User: The target is an inhibitor of apoptosis repeat-containing protein from Hydnaceae.

Target sequence: MAPNYRYYTHRLASFDSQTISVVPTKGSRAAKSITFTWPHPPTFGATPRTLAAAGFYFAPEQGSGDRVVCFFCDVGLANWEKTDSPFEEHYTRNEDGCPWAAARCSLEKDRVKRGKTFIWKFSSPSRIPTDPARYNVRLRTFKGWPYDKAKGHNCTSKALARAGFVFAPDDDGYEDMAKCFYCDRELSGWSPDDDPL

Starting minibinder sequence: SVRMVKNKFKSPSAAMKFLISILPNIDRLSIEDVEILIEIAEDSLKELEKSNVSEEEYKILKKFFEETKKYLEEKLEEKKEEEGQ

Modelled complex:
Amino acid sequence: MAPNYRYYTHRLASFDSQTISVVPTKGSRAAKSITFTWPHPPTFGATPRTLAAAGFYFAPEQGSGDRVVCFFCDVGLANWEKTDSPFEEHYTRNEDGCPWAAARCSLEKDRVKRGKTFIWKFSSPSRIPTDPARYNVRLRTFKGWPYDKAKGHNCTSKALARAGFVFAPDDDGYEDMAKCFYCDRELSGWSPDDDPL
Amino acid sequence: SVRMVKNKFKSPSAAMKFLISILPNIDRLSIEDVEILIEIAEDSLKELEKSNVSEEEYKILKKFFEETKKYLEEKLEEKKEEEGQ
Repeated sequence: MAPNYRYYTHRLASFDSQTISVVPTKGSRAAKSITFTWPHPPTFGATPRTLAAAGFYFAPEQGSGDRVVCFFCDVGLANWEKTDSPFEEHYTRNEDGCPWAAARCSLEKDRVKRGKTFIWKFSSPSRIPTDPARYNVRLRTFKGWPYDKAKGHNCTSKALARAGFVFAPDDDGYEDMAKCFYCDRELSGWSPDDDPL
Repeated sequence: SVRMVKNKFKSPSAAMKFLISILPNIDRLSIEDVEILIEIAEDSLKELEKSNVSEEEYKILKKFFEETKKYLEEKLEEKKEEEGQ
């Protein structure tokens, strides 16, 4: 089965290895396979977990052995260094064009480290979860939400986005998973009468 | 440092959608990132000539990539002046 990079677990798994075919120069020789593994140690800010969380999957090629691509907007990034943050590299380039960069990655601007955890610090009213623009970026993540056309189903994409959720589906029964990155709730198995609030 | 790299697009239309999504962020992009976007527009013009899209689609896509390339080249020169001091 081909992976579905809409799914976090599939993006994460892409970092185990990737094999590409390279056609040699003219002749009768068969295509060569080159296998890449994620080349940077776990002390990097860019790890398989942080890259996948930022929307990236591993997509190496010759000359770009650490190339990643966003599942949502198709931006390709490479040449990662130890202190680079996948969240920052994503939202600085495409916050206005990528719903995942806007709704997930840019939230790192609003976090301030406090010991082993963080607190929320919003630089303006436009950054708070109830702001209409913040609601709209979350709503744009709900492309493909299964319950917008179901008669009588209260858990619409609008209702979930209003409640602070983004659509973060996965396989194995989590195809309707939604996550709130403000309160860390992760919910699936939505029934028609559920209240997202 | 991290830099944008070319992606393989399924079609010239897919490349157009990517460019439309990222162009509003142009002021945030590095010189190197903008150079990659110019290469994407150039590669897309080449792929368009190989494609079997309709004549109407061809005219729209060709105009888009040519105008986008020109815009990116202008932005590239502006950024070089700002950094070249």

Expert: All structures and outcomes here come from computation, not from experiment.

User: What happens when the first step makes the binder changes V2->L and S21->K?

Expert: The variant is predicted to bind far worse, so the starting design remains the parent. Binder V2 nestles against target L77, W80, D84 and E89, while S21, in the first helix, touches target G97. The variant cannot be placed reliably, so its new contacts are unknown. Leucine may overfill the pocket, but its effect cannot be separated from the lysine's.

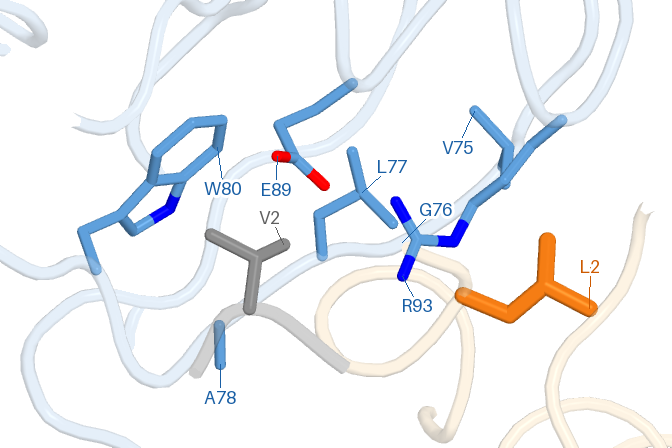
V2->L is overlaid on the parent's pose near target L77, W80 and E89, with the old side chain gray, the new one orange and target residues blue. Throughout, dashed lines are the polar contacts of just the one model drawn; a bond that most other predictions lack is treated as absent in the text.

User: What about I22->M, in the first helix?

Expert: Predicted binding is about the same, and the parent stays. Both isoleucine and methionine rest against target N94, which suggests that another sizeable nonpolar side chain can do the same job.

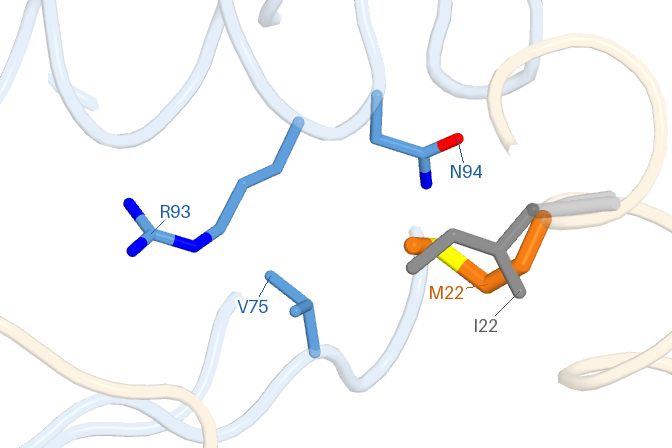
I22->M is shown beside target V75, R93 and N94.

User: And I22->Q at the same position?

Expert: This is expected to hurt greatly. Glutamine trades the packing against target N94 for a hydrogen bond to it, and binder P24 comes against target D96. The new bond probably fails to repay the loss of nonpolar packing and the cost of taking an amide out of water.

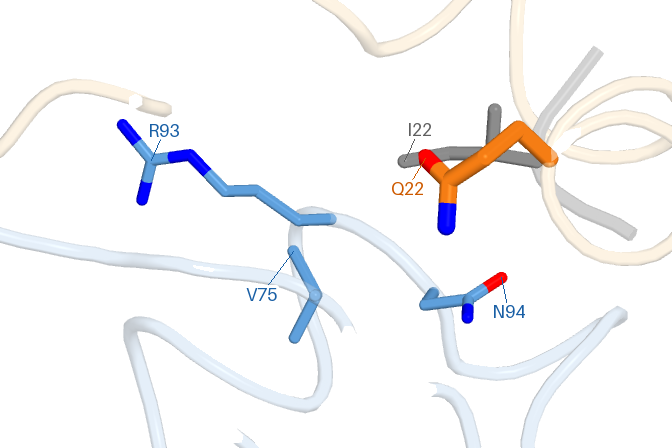
I22->Q appears with target V75, R93 and N94.

User: How does D33->Q, in the second helix, fare?

Expert: It is predicted to bind much worse. The aspartate forms a salt bridge with target R93, whereas neutral glutamine hardly reaches it. Binder L29 also loses its packing on R93, so the charge pair may help hold that arginine in place.

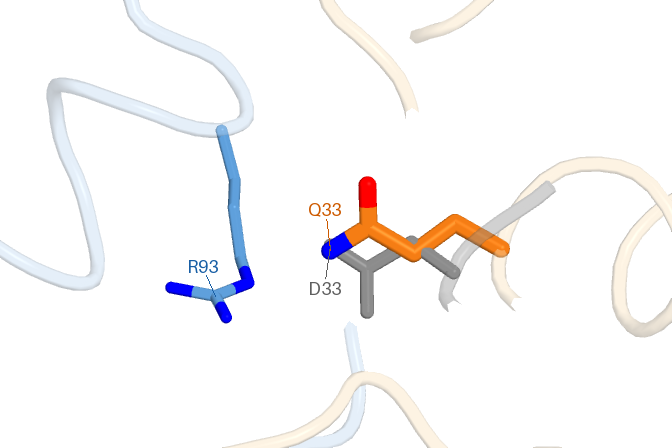
D33->Q is drawn next to target R93.

User: What does L29->F do in the loop between those helices?

Expert: The change is expected to hurt. Phenylalanine lies against target R93 as leucine does. Binder M4 gains contact with R93, while binder S21 loses contact with target G97. The bulkier ring may shift how the binder sits.

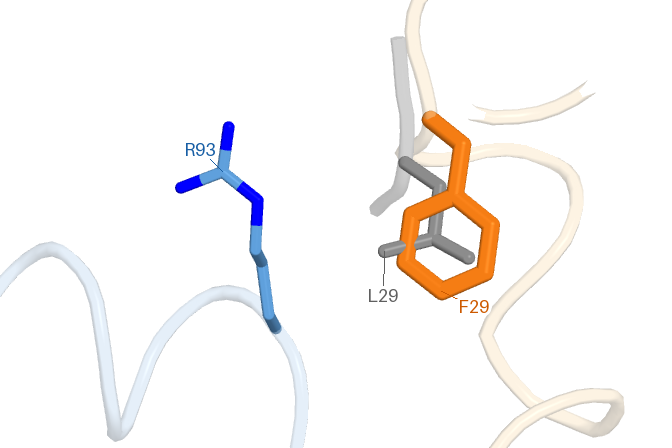
L29->F is shown with target R93.

User: What about M4->D, in the N-terminal segment?

Expert: Predicted binding is far worse. Methionine covers target V75, and with aspartate no dependable bound arrangement emerges. A short, charged side chain is likely a poor partner for this nonpolar spot on a target strand.

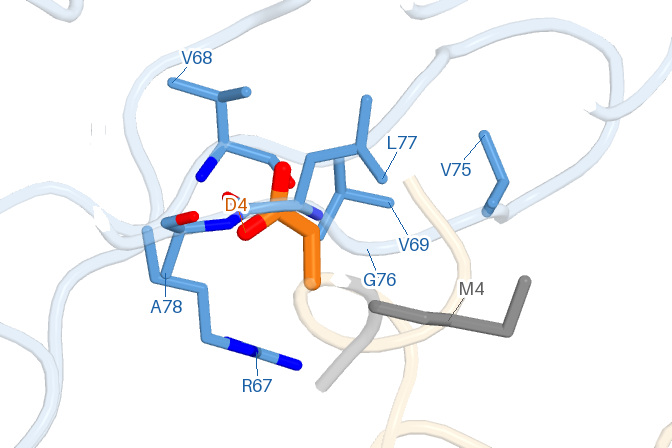
M4->D is overlaid on the parent's pose near target V75, G76 and L77.

User: Suppose a step combines F9->Y and I22->T.

Expert: Together they are expected to hurt. Binder loop residue 9 only grazes target D74 with either ring. Threonine gives up isoleucine's packing on target N94, although binder M4 gains contact with target R93 and binder R28 hydrogen-bonds to the backbone of target T92. The lost packing fits the other results at position 22, but neither change is tested alone.

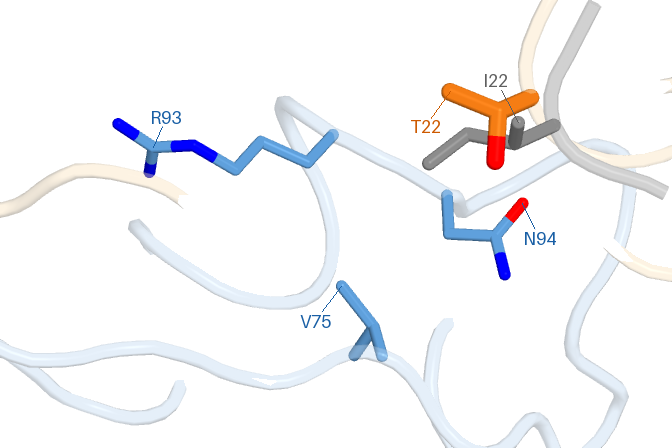
I22->T is drawn beside target V75, R93 and N94.

User: And F9->I with L29->R?

Expert: This pair is predicted to bind far worse, so the parent is still the starting design. There, binder F9 scarcely meets target D74 and binder L29 leans on target R93. The variant has no trustworthy placement. Repulsion between the new arginine and R93 is plausible, but losing the phenylalanine could also matter.

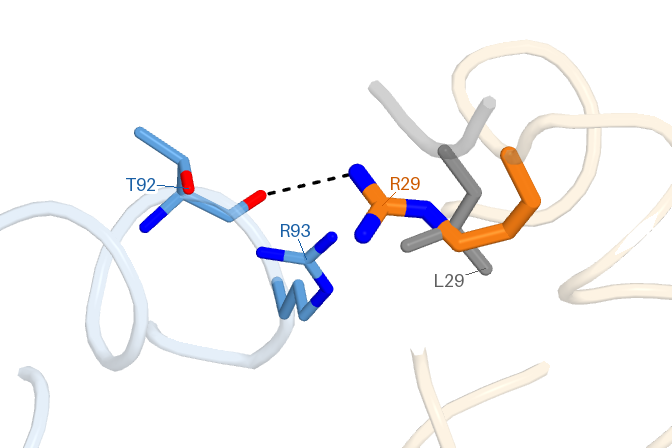
L29->R appears near target T92 and R93.

User: What does V2->A do?

Expert: It is expected to help, and this variant becomes the parent. Alanine keeps valine's packing on target W80 and E89, though not on L77 and D84. Its backbone now hydrogen-bonds to target D84 and E89 as well as R93, and no longer to N79. The backbone of binder S1 likewise swaps target N79 for D84, and binder N7 loses its bond to target R67. The smaller side chain seems to let the main chain settle against the pocket's acidic residues.

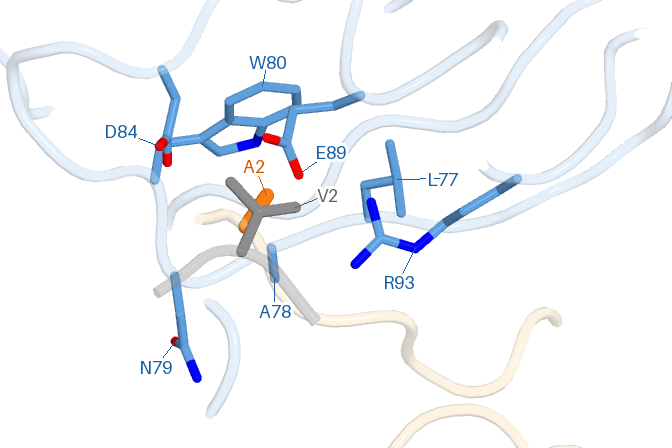
V2->A is shown among target L77, N79, W80, D84, E89 and R93.

User: How do R3->K and N7->V fare on that parent?

Expert: The variant is predicted to bind better, and both changes carry forward. Lysine keeps arginine's backbone hydrogen bond with target A78 and adds packing on N79. Valine gives up asparagine's packing on target V69 and its bond to the D74 backbone, leaving only glancing contact. The gain could come from the lysine's packing or from valine's preference for an extended chain, and this step cannot tell which.

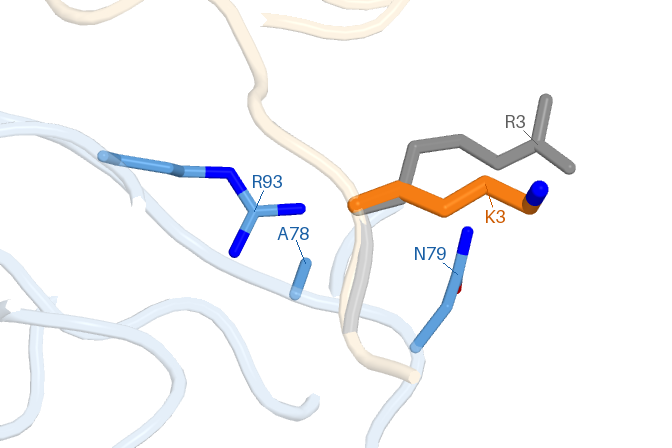
R3->K is drawn with target A78, N79 and R93.

User: What about S21->G?

Expert: No real difference is predicted, so serine stays. Glycine loses the packing on target G97, and binder R28 loses a salt bridge that this parent makes with target E95. Binder N25 gains a hydrogen bond to the backbone of target R93, which may offset the losses.

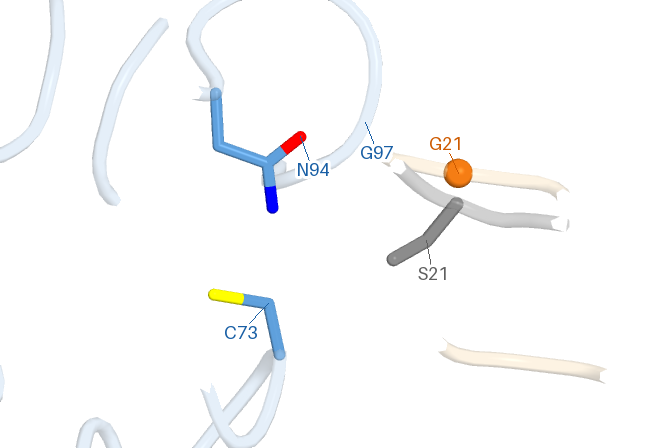
S21->G appears near target C73, N94 and G97.

User: And F18->K together with L29->I?

Expert: They are expected to hurt badly. In the first helix, lysine still touches target D74 and V75 and adds a bond to the D74 backbone, while isoleucine keeps leucine's contact with target R93. Binder I22 loses its packing on target N94 and binder N25 its hydrogen bond there, though other contacts form nearby. A charge may suit V75 less than an aromatic ring does, but the branching of isoleucine could also disturb the fit.

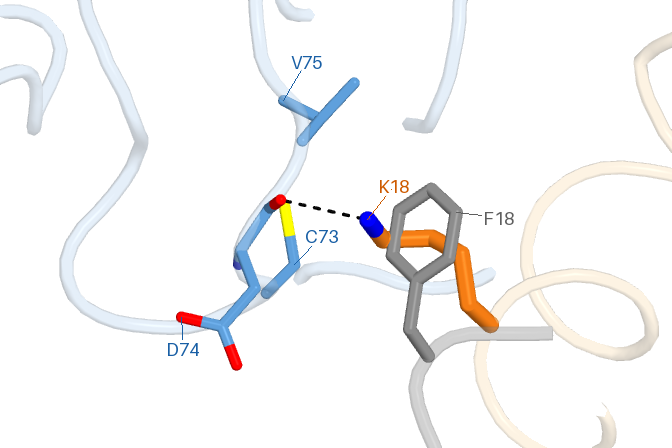
F18->K is shown beside target C73, D74 and V75.

User: What happens with M4->F?

Expert: Much worse binding is predicted. Both side chains lie on target V75, so the contacts do not explain the drop. With aspartate also faring poorly, the site may need a side chain that is flexible as well as nonpolar.

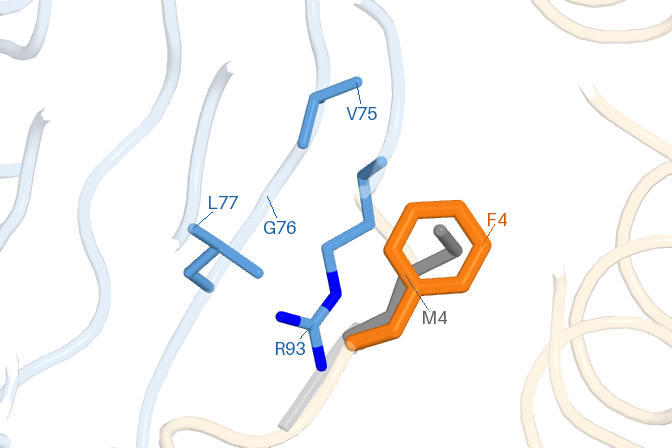
M4->F is drawn near target V75, G76, L77 and R93.

User: How about P24->K, in the first helix?

Expert: This change is expected to help and joins the parent. Proline only brushes target D96, whereas lysine packs against it. Binder S21 gains hydrogen bonds to target N94 and the G97 backbone, and binder N25 gains one to the backbone of target R93. Binder K17 also no longer sits near the like-charged target K143. Lysine probably suits the acidic surroundings, even without a modelled salt bridge, and removing proline may relax the helix.

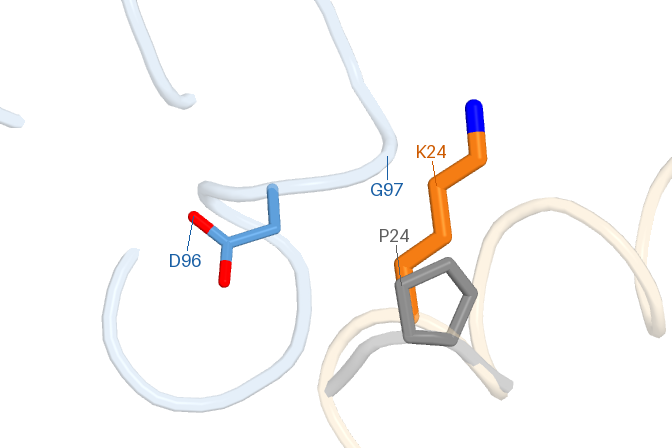
P24->K is shown with target D96 and G97.

User: What does K3->Y do?

Expert: The variant is predicted to bind worse, so lysine stays. Tyrosine keeps both the backbone bond with target A78 and the packing on N79. Binder N25 loses its bond to the backbone of target R93, which hints at a small shift, but the local contacts give no clear cause.

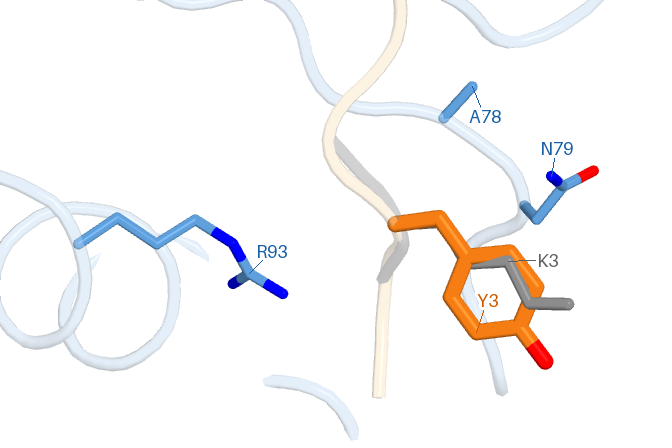
K3->Y appears beside target A78, N79 and R93.

User: And R28->E, at the end of the first helix?

Expert: It is expected to hurt severely. Arginine forms salt bridges with target E95 and D96, while glutamate finds no lasting contact. Binder M4 also loses its packing on target V75, and binder V5 on target L77 and A78. Repulsion from the acidic loop may unsettle the wider interface.

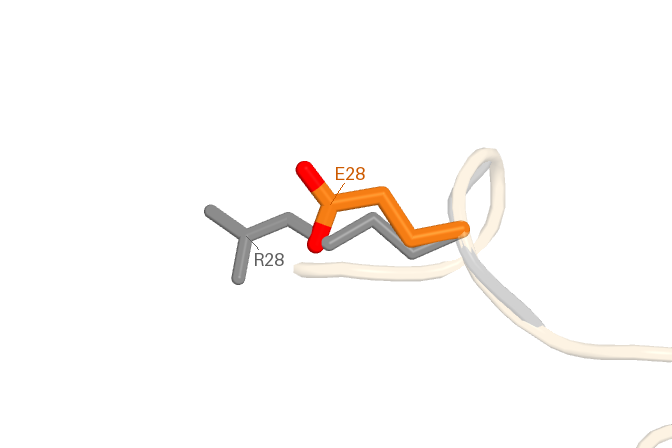
R28->E is shown with the old binder overlaid on the new pose and no target residue near enough to draw.

User: What about N25->E, one turn earlier?

Expert: Far worse binding is predicted. Asparagine hydrogen-bonds to target N94 and to the backbone of R93, E95 and D96. Glutamate keeps the packing but only the bond to the D96 backbone, and it puts a negative charge beside that aspartate. The loop appears to need a neutral group that can both donate and accept hydrogen bonds.

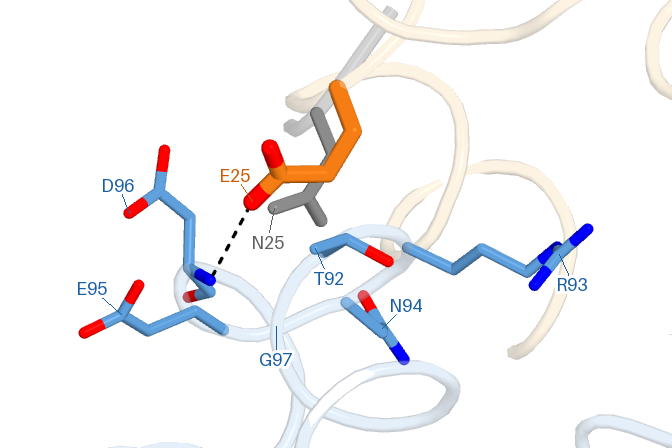
N25->E is drawn against target R93, N94, E95 and D96.

User: Which design comes out best overall?

Expert: The one carrying V2->A, R3->K, N7->V and P24->K, which is predicted to bind far better than the start and has a confidently modelled interface.

Final sequence: SAKMVKVKFKSPSAAMKFLISILKNIDRLSIEDVEILIEIAEDSLKELEKSNVSEEEYKILKKFFEETKKYLEEKLEEKKEEEGQ

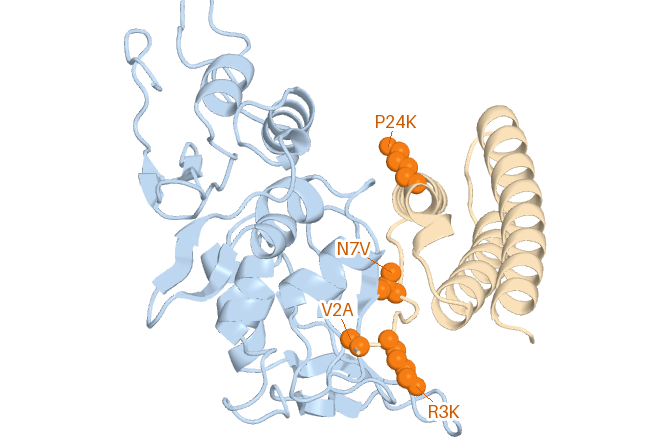
The whole final complex shows the target in pale blue and the binder in pale orange, with side chains that differ from the start as orange spheres.

User: What does this target want from a binder?

Expert: The predictions favor two gripping regions. One is an extended N-terminal segment whose backbone, at binder positions 3 and 5, pairs with target A78 and G76. It does best with a small alanine at 2 against target W80 and E89, lysine rather than tyrosine at 3, and methionine at 4 over target V75.

The other region holds the target from R93 to G97. Here the predictions favor isoleucine or methionine at binder position 22, lysine at 24, a hydrogen-bonding asparagine at 25, and arginine at 28 facing target E95 and D96. Binder L29 and D33 secure target R93 through packing and a salt bridge. Keeping binder F18 looks prudent, though it is only changed as part of a pair.

They disfavor acidic side chains at binder positions 4, 25 and 28, aromatic rings at 3, 4 and 29, polar replacements at 22, and loss of the negative charge at 33.